Researcher: The target is glutathione peroxidase: MAASSTATSVHDFIVKDASGKDVDLSTYKGKVLLIVNVASQCGLTNSNYTELAQLYEKYKDQGFEILAFPCNQFGGQEPGTNEEIVQFACTRFKAEYPIFDKVDVNGSNAAPIYKFLKSSKGGLFGDSIKWNFSKFLVDKEGRVVDRYAPTTSPLSIEKDIKKLLGSS

The starting minibinder is: QRRKRELRRFFRELQYQLEQELLRGVPENVERVQERFGLSEEEAEDFLMAGASLIMEAFIEAARRIIEAVQ

Predicted structure:
């Protein structure tokens, strides 16, 4: 889709779910989103998945959603199939939020949504995704409002999530 | 081919150990980097994570080249 250069919202994108079906992100209008690239074999995996489940349990009925995108680009730490990835996250960590088709997040083949996320919120030292479990916070209008390093824990983002959930 | 498989396993183990040390070092050094360079906590974490990422990528590439050179 050629709308990426004029996109102003994550709602302008279509992504693939774990079974390969198209999901129009406009279905998330009105929700606060935390978008995370994930991996099953990272040193950050257990802590991040545990805390993401805690955030989701607490806020899912208040208009909060987590969108997880598996990615194998960092250390080859997500080698499994979509089915294996979903089974691991759901069974081990009770990940009840959407886990999408595995994507690239850096390079020429990066998913369009990630090109948008990176261009919307870069870091002081470039906009590339640095490792597994980078996080982007998205408001109810689909605007990228913040970006967090892999080493920033999901629970440390809670106050920013609450702020967006309480605003209009 | 067996030699290459053994090397891949060996480098994967070293990669995992290196990752753990580098990632642990990020939060451990945030305050020091903040003070030295006058950065916010988020900027210092971003700086340290950028460095960790570059070191990891360099290690992975070096390992790949060594494995490919083995016959």
């Amino acid at each position: 889709m050629a709308a990426s250069s004029t996109a102003t919202s994550v709602h302008d994108f279509i992504v693939k779910d774990a079974s390969g079906k198209d999901v129009d992100l406009s279905t998330y209008k009105g929700k606060v989103l935390l978008i995370v690239n994930v991996a099953s074999q990272c040193g950050l995996t257990n802590s991040n998945y545990t805390e993401l489940a805690q955030l989701y349990e607490k806020y899912k009925d208040q208009g909060f959603e987590i969108l997880a995108f598996p990615c194998n680009q960092f250390g080859g730490q997500e080698p499994g199939t979509n089915e294996e990835i979903v089974q691991f996250a759901c069974t081990r960590f009770k990940a009840e939020y959407p886990i999408f088709d595995k994507v690239d997040v850096n390079g020429s083949n990066a998913a369009p949504i990630y090109k948008f996320l990176k261009s919307s919120k870069g870091g002081l030292f470039g906009d590339s995704i640095k490792w597994n479990f980078s996080k982007f916070l998205v408001d109810k209008e689909g605007r990228v409002v913040d970006r967090y390093a892999p080493t920033t824990s999901p629970l440390s983002i809670e106050k920013d999530i609450k702020k967006l959930l309480g605003s209009s | 081919q067996r030699r290459k498989r053994e090397l891949r396993r060996f480098f994967r183990e070293l990669q995992y150990q290196l990752e753990q040390e580098l990632l642990r070092g990020v939060p451990e050094n945030v305050e020091r980097v903040q003070e030295r360079f006058g950065l916010s906590e988020e900027e210092a974490e971003d700086f340290l994570m950028a460095g960790a990422s570059l070191i990891m990528e360099a290690f992975i590439e070096a390992a790949r080249r060594i494995i490919e050179a083995v016959q």

All structures here, and all judgements of whether binding rises, falls or holds, are computed rather than measured.

In the binder, Tyr16 grazes target Gln41, Gly43 and Gln77, Glu43 rests on target Leu124, and Asp46 hydrogen-bonds to the backbone of target Leu124 and Phe125. What does Tyr16→Arg/Glu43→Arg/Asp46→Asn do to binding?

Modeller: Predicted binding is reduced. Arg16 finds no stable partner and Arg43 stays on Leu124, but Asn46 loses the backbone bonds. Neutral asparagine may hold that target loop less well than aspartate.

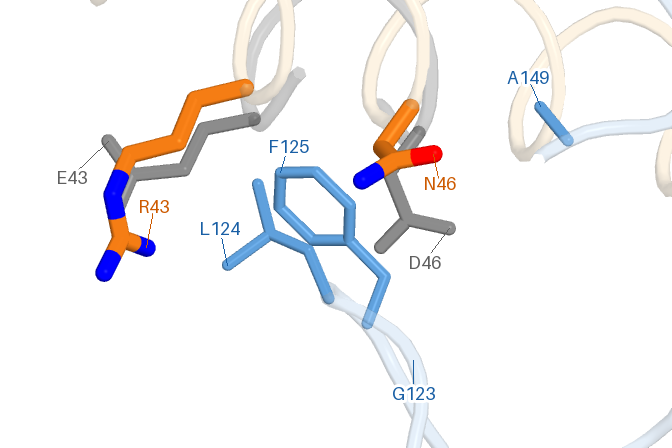
Asp46→Asn and Glu43→Arg near target Leu124 and Phe125, with old side chains gray, new ones orange and target residues blue. Throughout, dashed lines are the polar contacts of just the one model drawn; the text goes by what most predictions agree on, which may be fewer bonds.

Researcher: Binder Leu23 lies against target Leu44 and Thr151. Would Leu23→Ile/Asp46→Val, which also replaces the loop-binding aspartate, be an upgrade?

Modeller: No, a predicted downgrade. Ile23 keeps only Leu44. Val46 touches target Phe125, but its hydrocarbon side chain cannot hydrogen-bond, a likely cost.

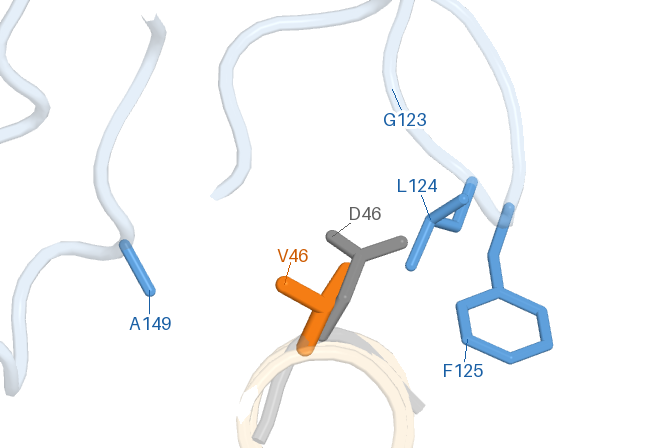
Asp46→Val beside target Leu124 and Phe125.

Researcher: Binder Glu45 contacts target Ala149 and hydrogen-bonds to Thr151 and Thr152, while binder Glu57 has no lasting contact. Does Leu23→Lys/Glu45→Lys/Glu57→Lys make the binder less sticky?

Modeller: Yes, far less sticky in the prediction. Lys23 retains target Leu44, Lys45 bonds only to Thr152, and Lys57 stays free. The binder shifts, and its Gln15 loses a bond to target Gly75. So much added positive charge may unsettle the fit.

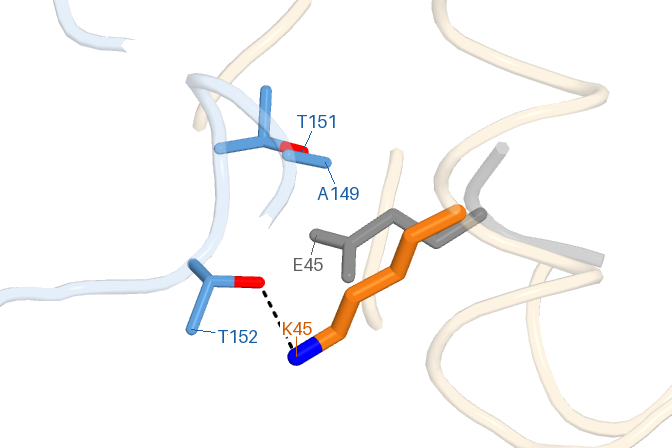
Glu45→Lys beside target Ala149, Thr151 and Thr152.

Researcher: Binder Met56 leans on target Trp131. Evaluate Glu43→Arg/Glu45→Gln/Met56→Val: better, worse or equivalent?

Modeller: A much worse predicted binder. Gln45 keeps the threonine bonds and Val56 still meets Trp131, but Arg43 only skims target Leu124. Binder Ser53 leaves target Lys130 for Trp131, while binder Asp46 gains a salt bridge to Lys130. These mixed changes identify no single cause.

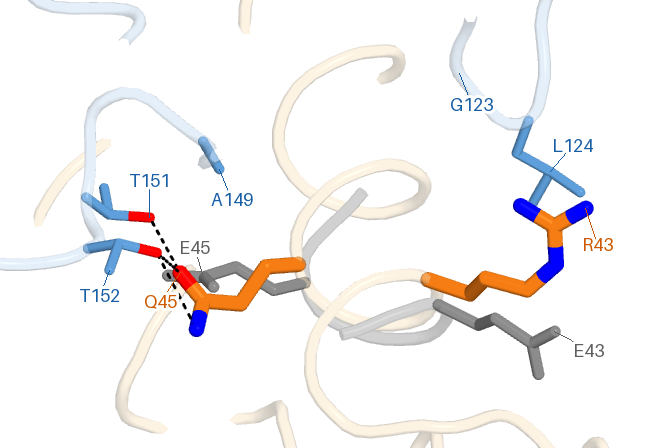
Glu45→Gln and Glu43→Arg near target Leu124, Thr151 and Thr152.

Researcher: Binder Glu19 hydrogen-bonds to target Gln77 and Trp131, and binder Phe47 sits against target Phe125. Does Glu19→Asp/Leu23→Phe/Phe47→Leu improve recognition?

Modeller: No, computed recognition worsens greatly. Asp19 bonds to target Gly43 and Gln77, Leu47 keeps Phe125, and Phe23 adds Trp131 to the leucine's contacts. However, binder Met49 loses Trp131, and binder Ser53 its bond to target Lys130. The larger ring may disturb packing around the tryptophan.

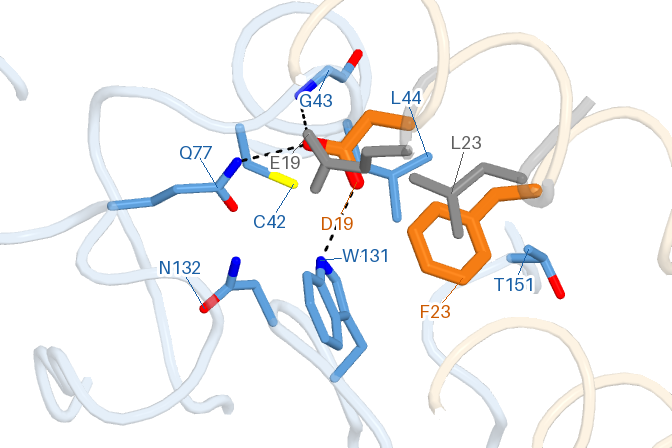
Glu19→Asp and Leu23→Phe near target Gly43, Leu44, Gln77 and Trp131.

Researcher: Binder Glu19 and Met56 both touch target Trp131. Summarise the effect of Glu19→Asn/Met56→Leu.

Modeller: Sharply reduced predicted binding. No reliable bound arrangement emerges, so there are no contacts to explain why.

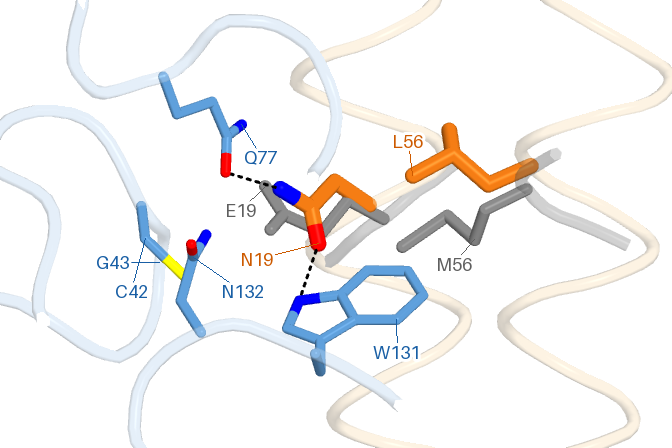
Glu19→Asn and Met56→Leu near target Gln77 and Trp131.

Researcher: Binder Ser53 hydrogen-bonds to the backbone of target Lys130. Suppose someone swapped in Glu19→Arg/Ser53→Met. An upgrade?

Modeller: No, a large predicted downgrade, with the binder's placement uncertain. Both side chains grow and methionine lacks serine's hydroxyl, so crowding near target Lys130 and Trp131 is plausible.

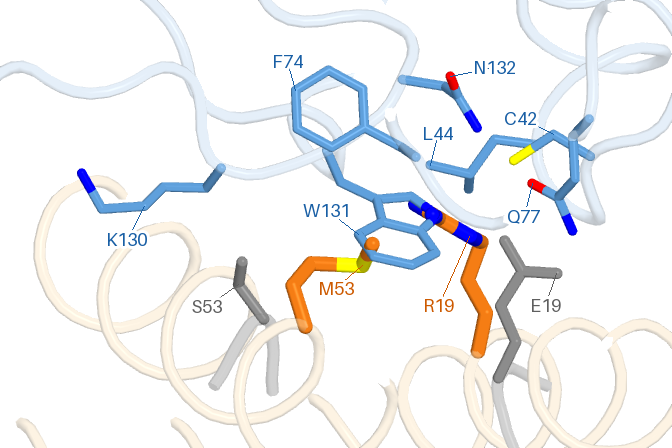
Glu19→Arg and Ser53→Met, laid onto the parent's pose, near target Gln77, Lys130 and Trp131.

Researcher: Binder Ala50 sits against target Lys130, close to where Asp46 holds the loop. With Asp46→Gln/Ala50→Met/Met56→Ile, is the binder less sticky?

Modeller: Yes, it is expected to be much less sticky, and no trustworthy complex forms in the model. Glutamine removes the charge at 46, and methionine may not fit the alanine's space.

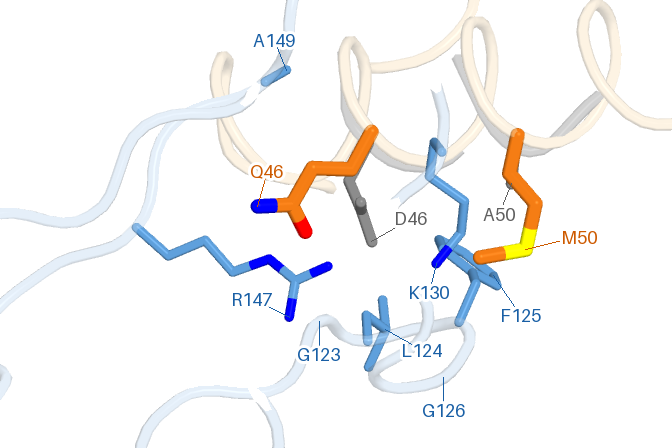
Asp46→Gln and Ala50→Met, laid onto the parent's pose, near target Leu124, Phe125 and Lys130.

Researcher: How does Leu23→Val/Ala50→Pro compare, changing the contacts with target Leu44, Thr151 and Lys130?

Modeller: A far worse predicted binder, with no dependable placement. Proline lacks the backbone hydrogen a helix needs and could distort the binder's second helix, while valine shortens the reach at 23.

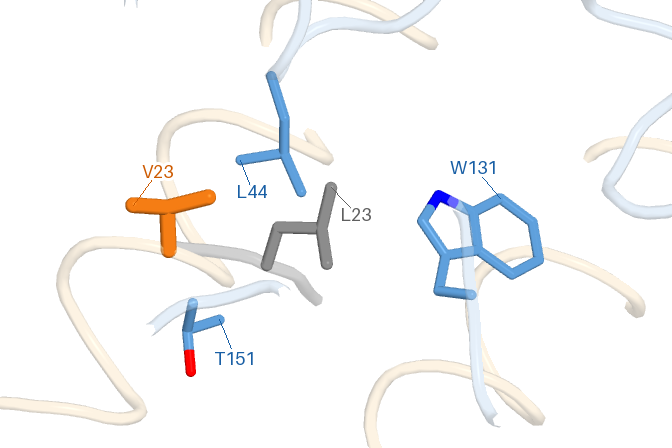
Leu23→Val near target Leu44, Trp131 and Thr151.

Researcher: Does Glu19→Pro/Glu43→Asp/Asp46→Gly improve recognition? Those acids meet target Gln77, Trp131, Leu124 and Phe125.

Modeller: No, predicted recognition falls steeply. Pro19 still touches Trp131 and Asp43 keeps Leu124, but Gly46 only brushes Phe125. Losing the loop bonds probably hurts, and proline may strain the first helix.

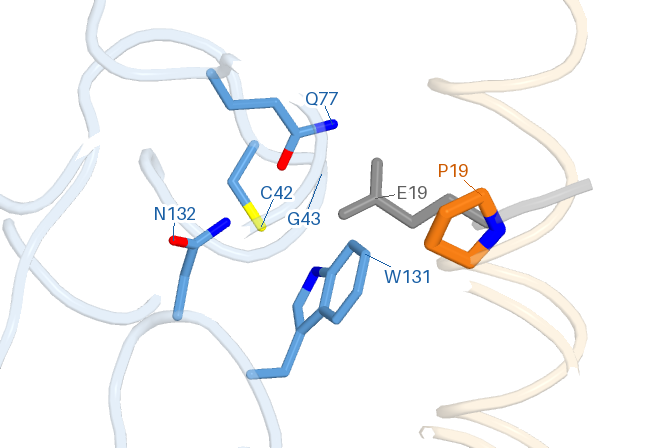
Glu19→Pro near target Gly43, Gln77 and Trp131.

Researcher: Binder Leu23 and Glu45 share target Thr151. What is the consequence of Leu23→Ile/Glu45→Gly?

Modeller: Greatly reduced predicted binding. Ile23 reaches only target Leu44, and Gly45 has no stable contact. The binder moves, and its Asp46 loses the bond to target Phe125. Giving up Thr151 from both sides while making a helix more flexible may be responsible.

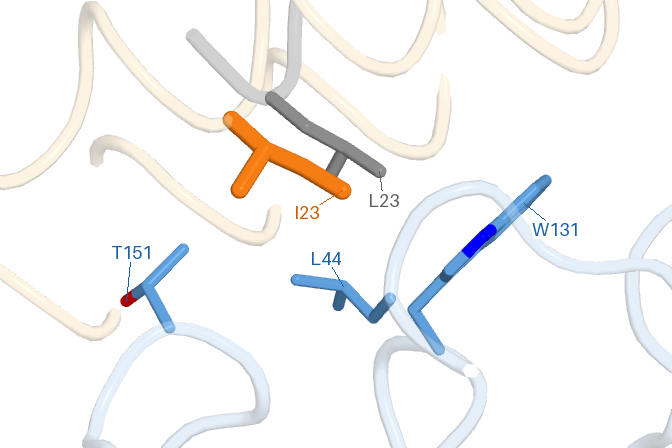
Leu23→Ile near target Leu44, Trp131 and Thr151.

Researcher: Binder Leu39, in a loop, grazes target Leu124, and binder Met49 nestles against target Lys130, Trp131 and Pro150. Would Leu39→Ile/Met49→Leu be an upgrade?

Modeller: No, a major computed downgrade. Ile39 remains peripheral, while Leu49 trades Trp131 for target Ala149. Binder Glu45 also loses its bond to target Thr152. Methionine's long, flexible chain probably fits this spot better than branched leucine.

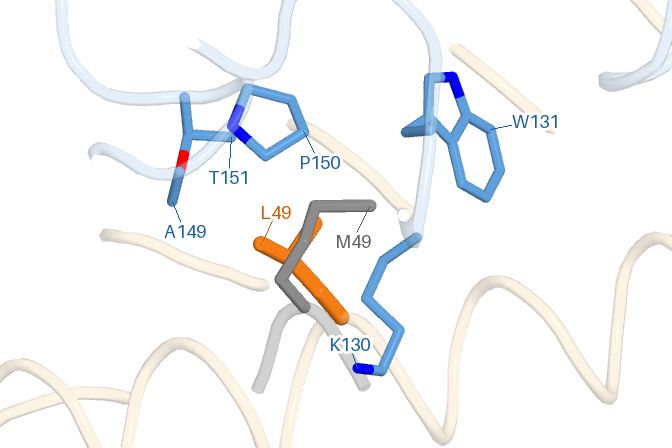
Met49→Leu among target Lys130, Trp131, Ala149 and Pro150.

Researcher: Does Glu45→Gln/Met56→Gln, at the contacts with the target's threonines and Trp131, make the binder less sticky?

Modeller: Yes, less sticky by prediction, although binder Asp46 gains a salt bridge to target Lys130. Gln45 only skims target Ala149 and Thr152. Gln56 still touches Trp131, but a polar amide may suit that ring less than methionine does.

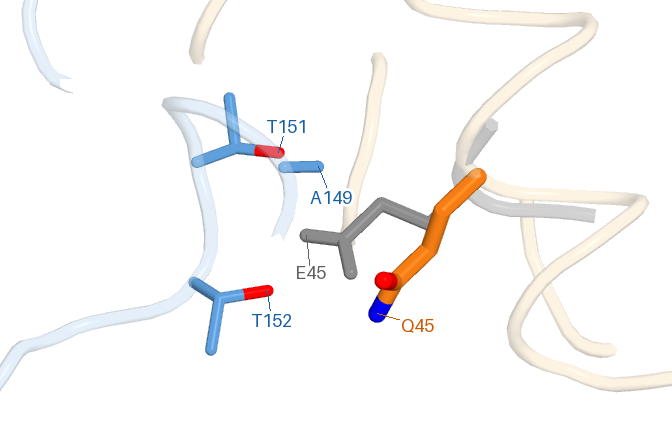
Glu45→Gln beside target Ala149, Thr151 and Thr152.

Researcher: Binder Gln20 and Glu42 have no lasting target contacts, and Glu43 rests on target Leu124. Evaluate Gln20→Asn/Glu42→Lys/Glu43→Asp.

Modeller: A better predicted binder, and it becomes the parent sequence. Lys42 forms a salt bridge with target Asp146 and hydrogen-bonds to the backbone of target Arg147. Asn20 grazes target Gly43, and Asp43 keeps Leu124. The gain comes despite binder Glu45 and Ser53 losing bonds to target Thr151 and Lys130. The new charge pairing is the likeliest reason, though no variant isolates it.

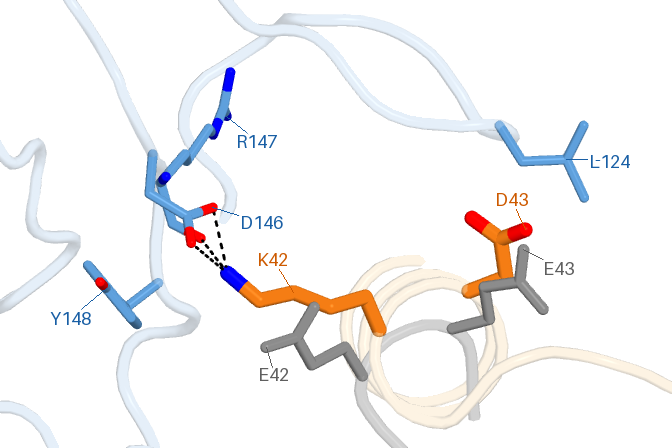
Glu42→Lys and Glu43→Asp near target Leu124, Asp146 and Arg147.

Researcher: In this parent, binder Asp46 holds the loop and pairs with target Lys130, Gln15 bonds to the backbone of target Gly75, and Met56 touches target Trp131. Does Gln15→Tyr/Asp46→Phe/Met56→Phe improve recognition?

Modeller: No, modelled recognition is far worse. Tyr15 and Phe56 both meet Trp131, while Phe46 abandons the loop for target Arg147, Tyr148 and Ala149. Binder Tyr16, Glu19 and Leu23 also lose contacts. Aromatic bulk seems a poor replacement for the polar anchors.

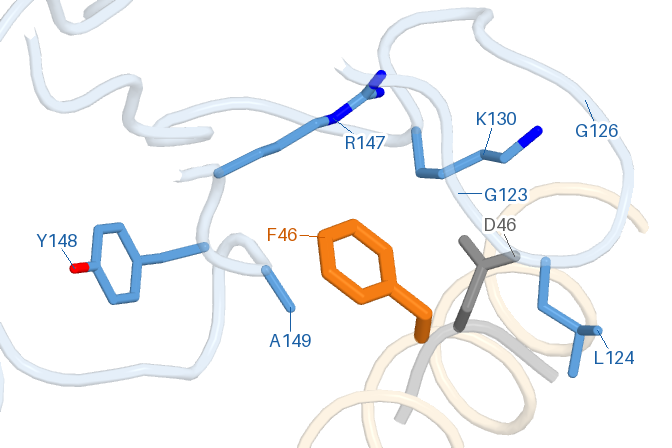
Asp46→Phe near target Leu124, Lys130, Arg147, Tyr148 and Ala149.

Researcher: Binder Glu19 still bonds to target Gln77 and Trp131, and Ala50 now just brushes target Phe125 and Lys130. Summarise the effect of Glu19→Gly/Ala50→Ser.

Modeller: Enhanced predicted binding, so both substitutions join the parent sequence. Gly19 gives up the bonds and only grazes Trp131, while Ser50 touches as lightly as alanine. Binder Tyr16 gains target Cys42, and binder Ser53 regains its Lys130 backbone bond. Removing the glutamate may let the helices settle better, though the serine could contribute.

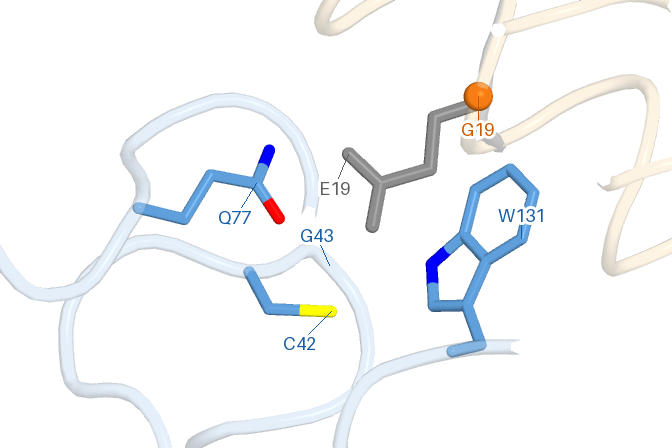
Glu19→Gly near target Cys42, Gly43, Gln77 and Trp131.

Researcher: Binder Arg12 has no stable contact, and Glu45 now only skims target Ala149 and Thr152. Would Arg12→Gln/Glu45→Leu be an upgrade?

Modeller: No, the prediction is more of a wash, and the parent sequence stays. Gln12 remains free, and Leu45 lightly touches target Ala149, Thr151 and Thr152. Binder Ala52 gains target Trp131 as binder Leu23 loses Thr151. Apparently this parent does not need the acid at 45.

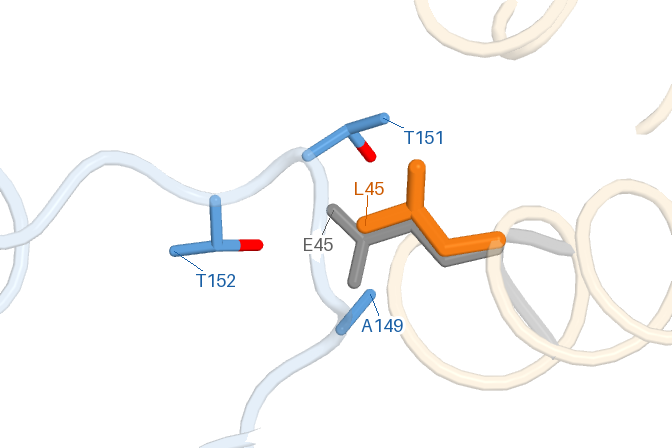
Glu45→Leu beside target Ala149, Thr151 and Thr152.

Researcher: Binder Asp43 rests on target Leu124, and Ser53 bonds to the backbone of target Lys130. With Asp43→Glu/Ser53→Asp, is the binder less sticky?

Modeller: Yes, far less sticky in the model. Glu43 keeps Leu124. Asp53 touches Lys130 but forms neither the backbone bond nor a salt bridge, and binder Leu23 loses target Thr151. Aspartate cannot donate a hydrogen bond as serine does, and its unpaired charge may be costly here.

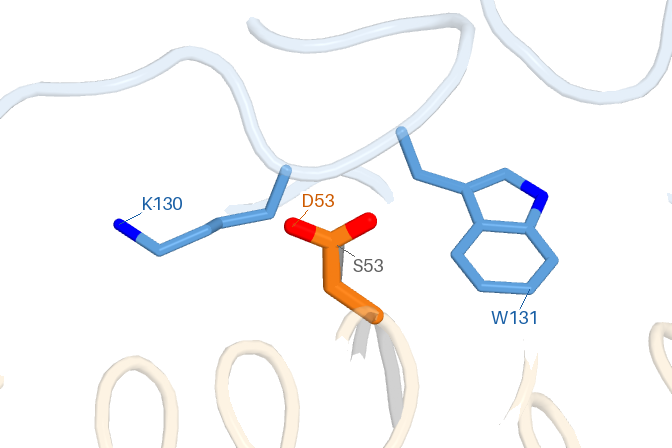
Ser53→Asp beside target Lys130 and Trp131.

Researcher: Which design is best overall?

Modeller: The one carrying Glu19→Gly/Gln20→Asn/Glu42→Lys/Glu43→Asp/Ala50→Ser. It is predicted to bind far better than the starting design, with a confidently modelled interface.

Its sequence is: QRRKRELRRFFRELQYQLGNELLRGVPENVERVQERFGLSEKDAEDFLMSGASLIMEAFIEAARRIIEAVQ

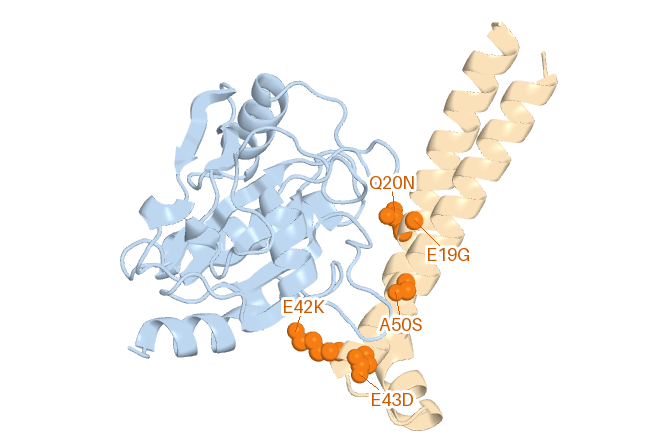
The final complex, with the target pale blue, the binder pale orange and side chains that differ from the start as orange spheres.

Researcher: What does this target want from a binder?

Modeller: On the binder's second helix, the predictions favor Asp46 to hold the backbone of target Leu124 and Phe125 and pair with Lys130, and Lys42 to meet target Asp146. Binder Asp43 and Phe47 cover Leu124 and Phe125. Flexible, nonpolar Met49 and Met56 suit target Trp131, and a small hydroxyl at 53 suits the Lys130 backbone.

On the first helix, they favor Gln15 bonding to target Gly75, Tyr16 against target Cys42 and Gly43, and Leu23 against target Leu44, Trp131 and Thr151, with binder Val26 and Pro27 also covering Thr151. Small residues are favored at 19 and 50, specifically glycine and serine together, while 45 tolerates leucine.

They argue against replacing Asp46, Leu23 or either methionine, adding bulk at 50 or 53, putting an acid at 53, or introducing proline at 19 or 50. Every variant combines substitutions, so these preferences for individual positions remain inferences.